Antibody Fv design against acetone carboxylase from Agrococcus casei

The binder covered a helix and neighbouring loops and strands on acetone carboxylase from Agrococcus casei, possibly a single domain of the enzyme. This surface mixed charged side chains with aromatic and small nonpolar ones.

Target sequence: MTMLGFGSTPTYPQCSKTACREEAKWVVNWRNPKIHDADRIKQWAACDDHRDELYDFVAARDFPVSITPFGIEVSEI

Starting design: VH: QVQLKESGPGLVAPSQSLSITCTVSGFSITREVVNWVRQPPEKGLEWLGMIGSSGRTTYNSALKSRLSITKDNSKSQVFLKMNSLQTDDTARYYCAMWILAINKEYWGQGTLVTVSA VL: NIMMTQSPSSLAVSAGEKVTMSCKSSQSLYHKILEVDILAWYQQKPGQSPKLLIYWADTRYSGVPDRFTGSGSGTDFTLTINSVQTEDLAVYYCHQYLTERTFGGGTKLEIK

Predicted complex (target, then binder):
Amino acid sequence: MTMLGFGSTPTYPQCSKTACREEAKWVVNWRNPKIHDADRIKQWAACDDHRDELYDFVAARDFPVSITPFGIEVSEI
Amino acid sequence: QVQLKESGPGLVAPSQSLSITCTVSGFSITREVVNWVRQPPEKGLEWLGMIGSSGRTTYNSALKSRLSITKDNSKSQVFLKMNSLQTDDTARYYCAMWILAINKEYWGQGTLVTVSA
Amino acid sequence: NIMMTQSPSSLAVSAGEKVTMSCKSSQSLYHKILEVDILAWYQQKPGQSPKLLIYWADTRYSGVPDRFTGSGSGTDFTLTINSVQTEDLAVYYCHQYLTERTFGGGTKLEIK
């Protein structure tokens, strides 16, 4: 019995920066308190090179934001 | 209590460089974005640039070639340098930051810099 | 860069009157990922540093009286003061912080 193949997916989490294919080691956790409750946390995976840029992008626009290592559960920010 | 204070030279000759220090007390600048804004006398506000958590900077594209923003997290200080000053660079220079942990924005009182021969 | 145009450049009203002022941007200030308009309003009283009134187009900053209301979206924004007080004498600036940061030219409010 042969299983159908699926399209390729990365074998590791990838950095969320446009066109970046590096492994994510960090998560930029942020939320939009204007339209969402405090428990709706958005997460951007980030490599070492883009972690701070992604953080600063939301921070500069006044959104609640934090950085955690990849794989850490986050329930608030 | 959080306070921002700009310290600068007051008077600078044309063609010289400007250096201003923003000292932040009462909070760490390590994870904060700090902005520089200037205001010529009797005129509007002009954003100069900002420095982020890693020391990554973004500048007003019209002024980028003359600007340098750096910081020292251990001293809670942010530095603005502007080269090749002219008389139309006369302004009050402000630093400002939004502190994420307390959801508040702070401005210094600004420091007046006069560019005159 | 994004140009910001404010109107009127100045106005005078009596205390208790309603005031509206306009801010127009050369490009939309709505960010699809952030799902807000990246527009703020600042108040600058004579001899003082600017103070934030409104951010994300219509979100009132902490401690700002509810007579101040931000509205609009995209490229057209309005600051409304429902019942002007004498302490509201100031220049009001709109400010986009979507890409770079640009201030409008200001609207000066005087109290007759």

Numbering is sequential along each chain, not by an antibody scheme. All structures and reported effects came from computer prediction, not measurement.

Initially, the heavy chain lay along the target helix, near D52, E53, Y55, D56, A59 and A60. The light chain covered target R61 to F63 and the loop from N32 to I35. Each variant was made from, and compared with, the working design, the best one up to that point.

Heavy-chain W98→Y, in CDR-H3, scored below the starting design. Both rings rested against target D62, so the contacts did not explain the drop, though the larger tryptophan may have filled the space better.

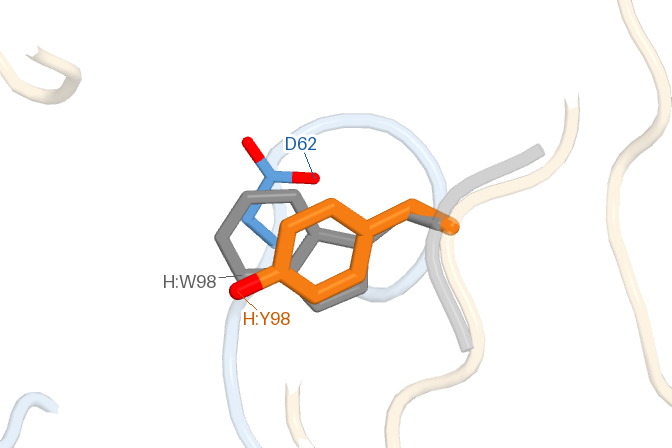
Heavy-chain W98→Y beside target D62, with the old side chain gray, the new one orange and target residues blue. The close-ups each come from a single predicted structure, whose polar contacts are dashed; the text goes by what most predictions agree on, which may be fewer bonds.

With heavy-chain R31→L/S54→R/W98→H and light-chain E35→N, the modelled interface deteriorated sharply. No reliable pose emerged. The mutations removed the charges behind the salt bridges from heavy-chain R31 (CDR-H1) to target D52 and from light-chain E35 (CDR-L1) to target K42, a plausible but unisolated cause.

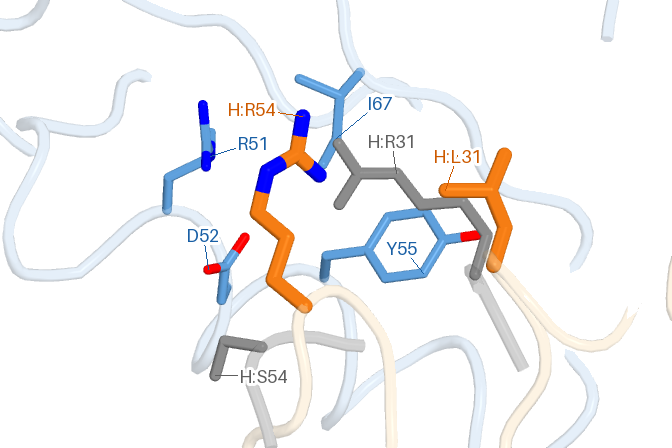
Heavy-chain R31→L/S54→R with target R51, D52, Y55 and I67.

Light-chain I33→L/Y55→M/R101→W was expected to be a weaker binder. Light-chain positions 33 and 55 touched the target only lightly, before and after. The clearer change was in CDR-L3, where R101 had hydrogen-bonded to the backbone of target A60 and tryptophan found no lasting contact, which may account for the decline.

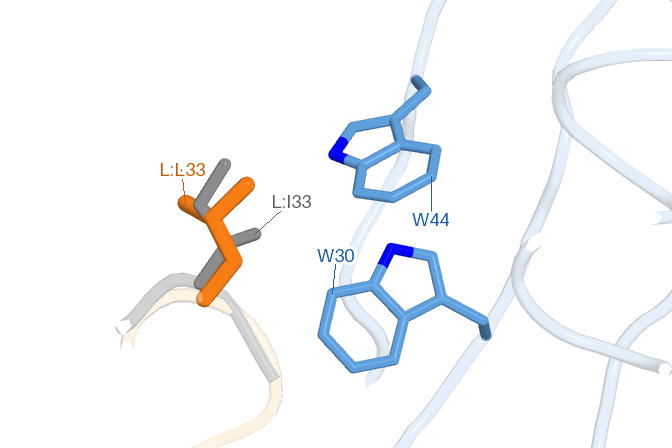
Light-chain I33→L near target W30 and W44.

Heavy-chain V33→E/S54→N/L100→Y with light-chain T59→V scored below the working design. Heavy-chain N54 gained a hydrogen bond to target D52, and light-chain V59 settled against target K34. However, heavy-chain positions 33 and 100 both lost target A59, with the tyrosine meeting target D62 instead. Trading nonpolar contact for charge and bulk may have outweighed the gains.

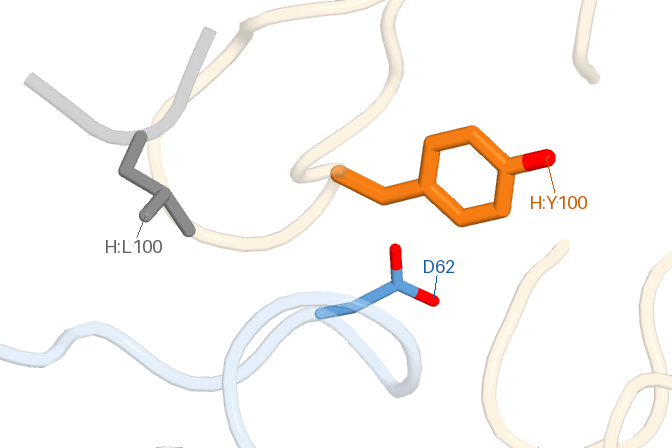
Heavy-chain L100→Y near target D62, with the old binder laid onto the new pose.

Light-chain W56→Y/T59→Y/Y97→D fell far below the working design. The complex could not be placed with confidence. In CDR-L2, W56 had lain against target P33, K34, D62 and F63 and hydrogen-bonded to the backbone of target R61, while Y97 in CDR-L3 had leaned on that arginine. Replacing both rings probably disturbed the centre of the interface.

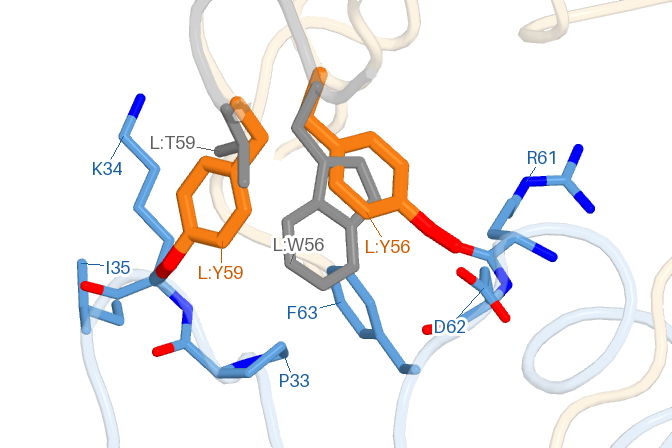
Light-chain W56→Y/T59→Y with target P33, K34, I35 and R61 to F63.

The modelled interface improved with heavy-chain S54→G/L100→V and light-chain H31→N, and this variant became the working design. In CDR-H3, valine kept target A59 and added V65, while heavy-chain G54 and light-chain N31 loosened contact with target D52 and F57, respectively. Elsewhere, heavy-chain R31 reached target I67, and light-chain L34 and Y55 met target R61 and D62. Smaller side chains may have allowed closer seating, though no single mutation could be credited.

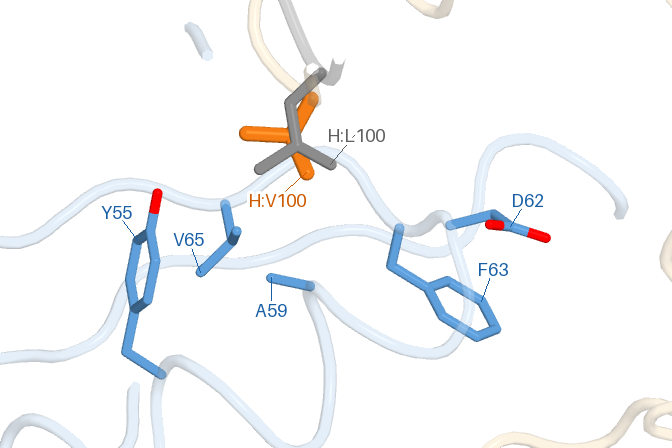
Heavy-chain L100→V with target Y55, A59, D62, F63 and V65.

Heavy-chain R31→Y/R56→Y with light-chain L34→Y/L98→W was predicted to be a much weaker binder. Its pose was uncertain. The heavy chain lost the arginines facing target D52 and E53. In CDR-L1, light-chain L34 had nestled among target W30, F57, R61 and F63, where tyrosine may have been too large.

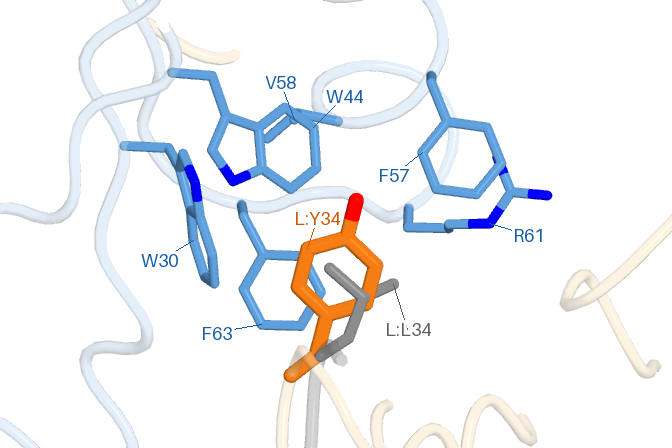
Light-chain L34→Y among target W30, W44, F57, V58, R61 and F63.

A large deterioration in the modelled interface followed heavy-chain G52→S/S53→D with light-chain E35→A. No dependable pose was found. In CDR-H2, S53 had hydrogen-bonded to target D56, which would probably repel an aspartate. Light-chain alanine also could not keep the salt bridge to target K42.

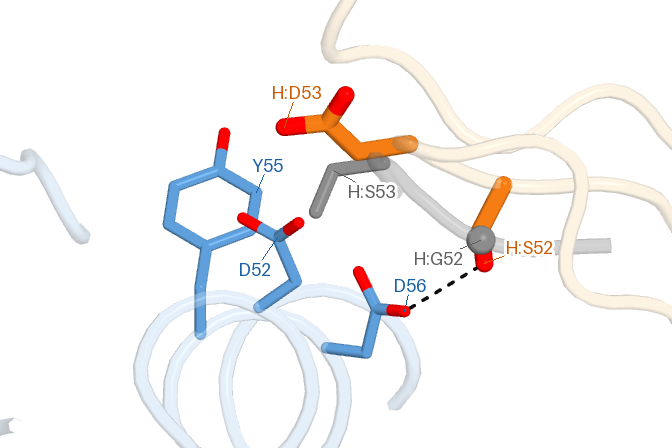
Heavy-chain G52→S/S53→D beside target D52, Y55 and D56.

Heavy-chain G54→R/R56→K/N103→K scored far below the working design. In CDR-H2, R54 and K56 formed salt bridges with target D52 and E53, but R54 also approached target R51, and K103 in CDR-H3 sat near target R31. Repulsion may have offset the new pairings, although the contacts did not clearly explain so large a drop.

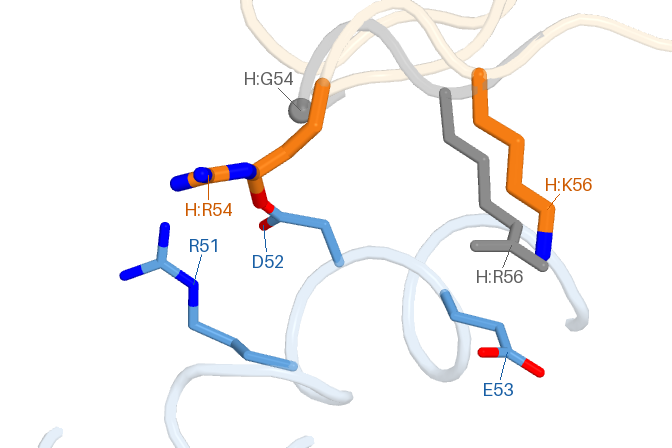
Heavy-chain G54→R/R56→K with target R51, D52 and E53.

Light-chain L98→Y, in CDR-L3, was expected to be a stronger binder and was carried forward. Both residues made the same backbone hydrogen bond to target R61. The gain belonged to this mutation alone, but the contacts gave no reason for it.

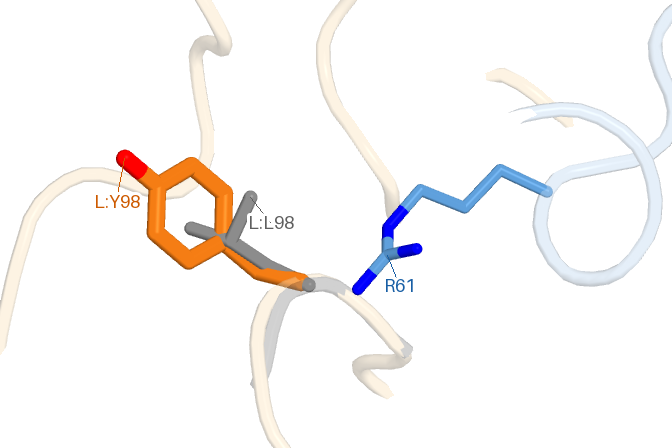
Light-chain L98→Y beside target R61.

The modelled interface deteriorated with heavy-chain V100→F and light-chain Y97→F/Y98→K. Heavy-chain F100 touched target P64 in place of A59 and V65, suggesting that a ring did not fit where valine had. Light-chain F97 lacked the hydroxyl that had presumably bonded to target D62, while K98 kept the backbone bond to target R61.

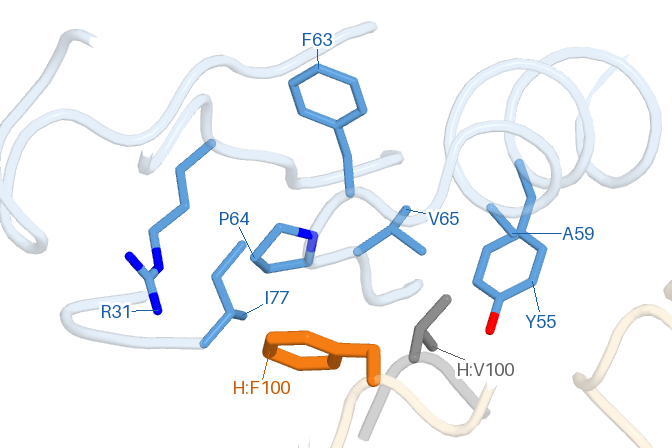
Heavy-chain V100→F with target R31, Y55, A59, F63, P64, V65 and I77.

Heavy-chain S53→D with light-chain L34→I/Y55→F/Y98→T scored far below the working design. The model gave no trustworthy arrangement of the complex. Aspartate again replaced the serine that bonded to target D56, consistent with repulsion. Reshaping light-chain L34 among the target's aromatic rings, or losing light-chain Y98, could also have contributed.

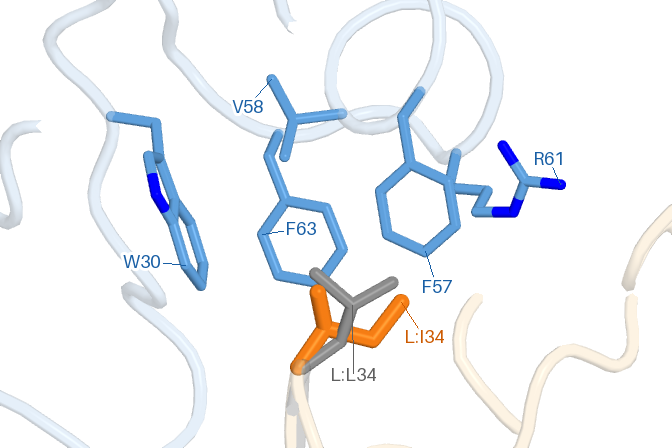
Light-chain L34→I among target W30, F57, V58, R61 and F63.

Heavy-chain V33→I, in CDR-H1, scored about level with the working design and was not kept. Isoleucine added target A59 to valine's contacts with D56 and A60, but heavy-chain M50 and S53 lost their hold on target A60 and Y55. These changes may have cancelled out.

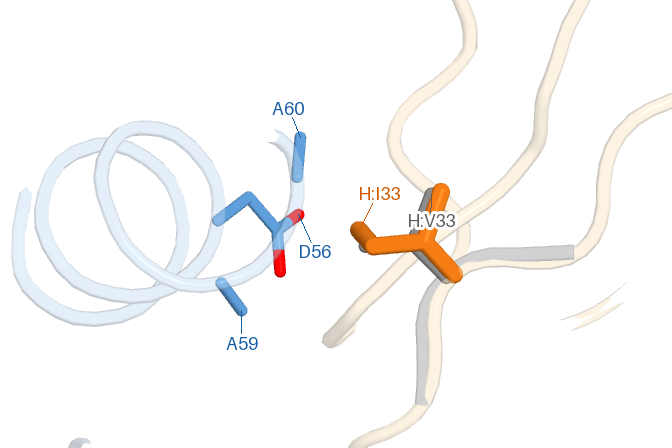
Heavy-chain V33→I against target D56, A59 and A60.

Heavy-chain M50→I with light-chain W56→V/Y98→Q was expected to be a far weaker binder. Light-chain V56 retained target K34 and F63 but lost P33, D62 and the bond to the R61 backbone. Light-chain Y97 also lost its hydrogen bonds, and heavy-chain I50 only grazed target A60. Valine was probably too small to bridge the target's loops as tryptophan had.

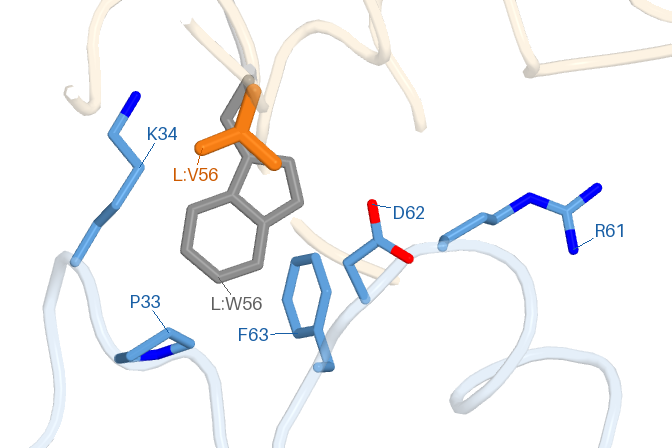
Light-chain W56→V with target P33, K34 and R61 to F63.

With heavy-chain R31→W/S53→R and light-chain Y55→N/W56→L, the modelled interface deteriorated greatly. The salt bridge to target D52 passed from heavy-chain position 31 to R53, which gave up serine's side-chain bond to target D56. Light-chain L56 lost target D62 and the R61 backbone bond, and light-chain N55 drew away from D62. This again suggested, without isolating it, a need for the tryptophan.

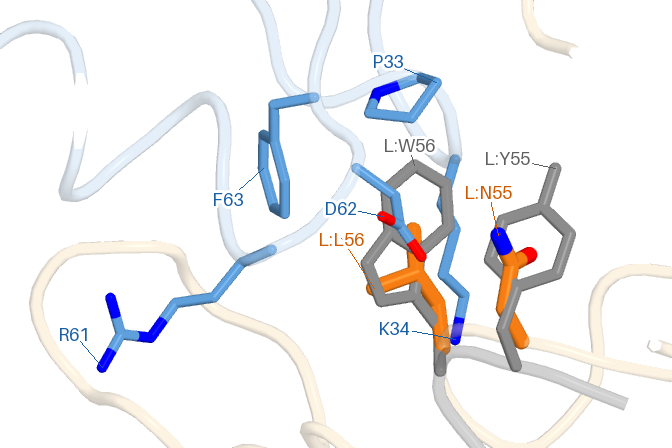
Light-chain Y55→N/W56→L with target P33, K34 and R61 to F63.

Heavy-chain A101→S left the modelled interface essentially unchanged and was not adopted. Neither side chain at this CDR-H3 position made a persistent target contact, so the hydroxyl apparently had nothing to engage.

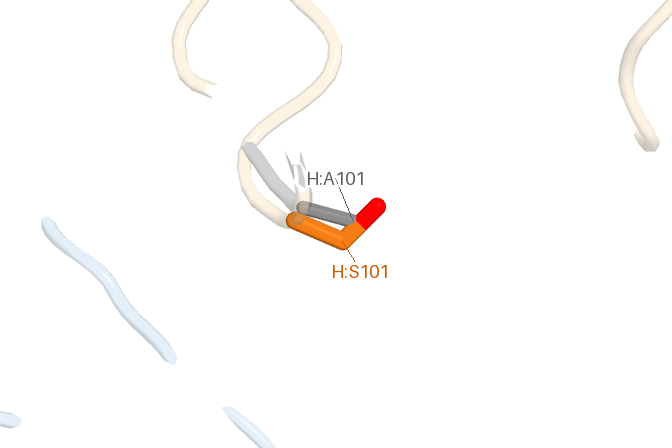
Heavy-chain A101→S, with no target residue close enough to be drawn.

Heavy-chain V100→L with light-chain D37→L/Y98→L/T99→S scored below the working design. Heavy-chain L100 exchanged target V65 for D62, and light-chain W56 lost its backbone bond to target K34. Light-chain positions 37 and 99 had little or no target contact. The variant undid two earlier mutations, and its decline fitted a preference for heavy-chain V100 and light-chain Y98.

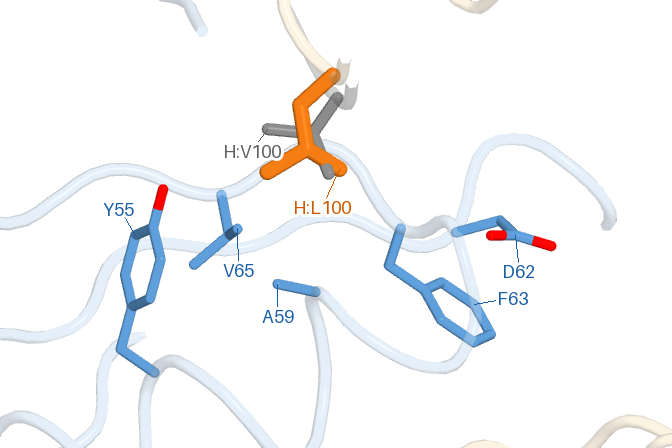
Heavy-chain V100→L with target Y55, A59, D62, F63 and V65.

Heavy-chain E32→G/N103→R with light-chain V36→T/T59→V was predicted to be a stronger binder and became the working design. In CDR-L1, T36 gave up target K34 but kept F63 and added a hydrogen bond to N32, while V59 in CDR-L2 closed against target K34. These contacts may have outweighed placing heavy-chain R103 near target R31 and loosening the heavy chain's hold on target Y55. Heavy-chain position 32 stayed clear of the target. Light-chain T59→V had also appeared in a lower-scoring variant, so its own contribution remained uncertain.

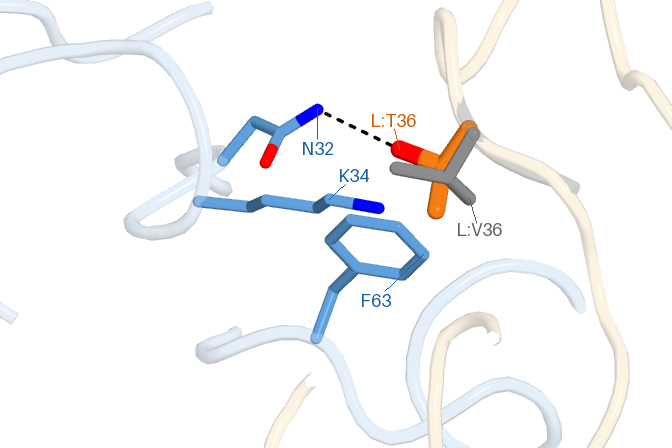
Light-chain V36→T with target N32, K34 and F63.

That variant was the best overall, scoring far above the starting design with a confidently modelled interface. It carried heavy-chain E32→G/S54→G/L100→V/N103→R and light-chain H31→N/V36→T/T59→V/L98→Y.

Final design: VH: QVQLKESGPGLVAPSQSLSITCTVSGFSITRGVVNWVRQPPEKGLEWLGMIGSGGRTTYNSALKSRLSITKDNSKSQVFLKMNSLQTDDTARYYCAMWIVAIRKEYWGQGTLVTVSA VL: NIMMTQSPSSLAVSAGEKVTMSCKSSQSLYNKILETDILAWYQQKPGQSPKLLIYWADVRYSGVPDRFTGSGSGTDFTLTINSVQTEDLAVYYCHQYYTERTFGGGTKLEIK

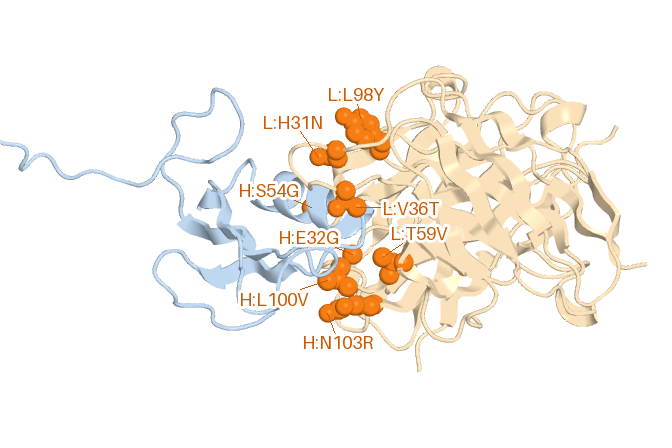
The final complex, with the target pale blue, the binder pale orange and side chains that differ from the start as orange spheres.

On the light chain, the predictions favored tryptophan at 56 to span the target loops around K34 and F63, and leucine at 34 among target W30, F57 and F63. They favored tyrosines at 97 and 98 beside target R61, and arginine at 101 for the A60 backbone. Acidic residues at light-chain 35 and 58 paired with target K42 and K34, although 58 was never varied. Light-chain T36 and V59 supplied a hydrogen bond and nonpolar contact along the target's N32 to K34 loop.

On the heavy chain, the predictions favored arginines at 31 and 56 opposite target D52 and E53, serine at 53 for target D56, and tryptophan at 98 against target D62. Compact side chains suited the rest: valine or isoleucine at 33, glycine at 54 and valine at 100.

The modelled results argued against aspartate at heavy-chain 53, arginine at heavy-chain 54, aromatic rings at heavy-chain 100 and anything smaller than tryptophan at light-chain 56. Only the preferences at heavy-chain 98 and light-chain 98, and the tolerance at heavy-chain 33 and 101, came from single mutations. The others were inferred from contacts and combined changes.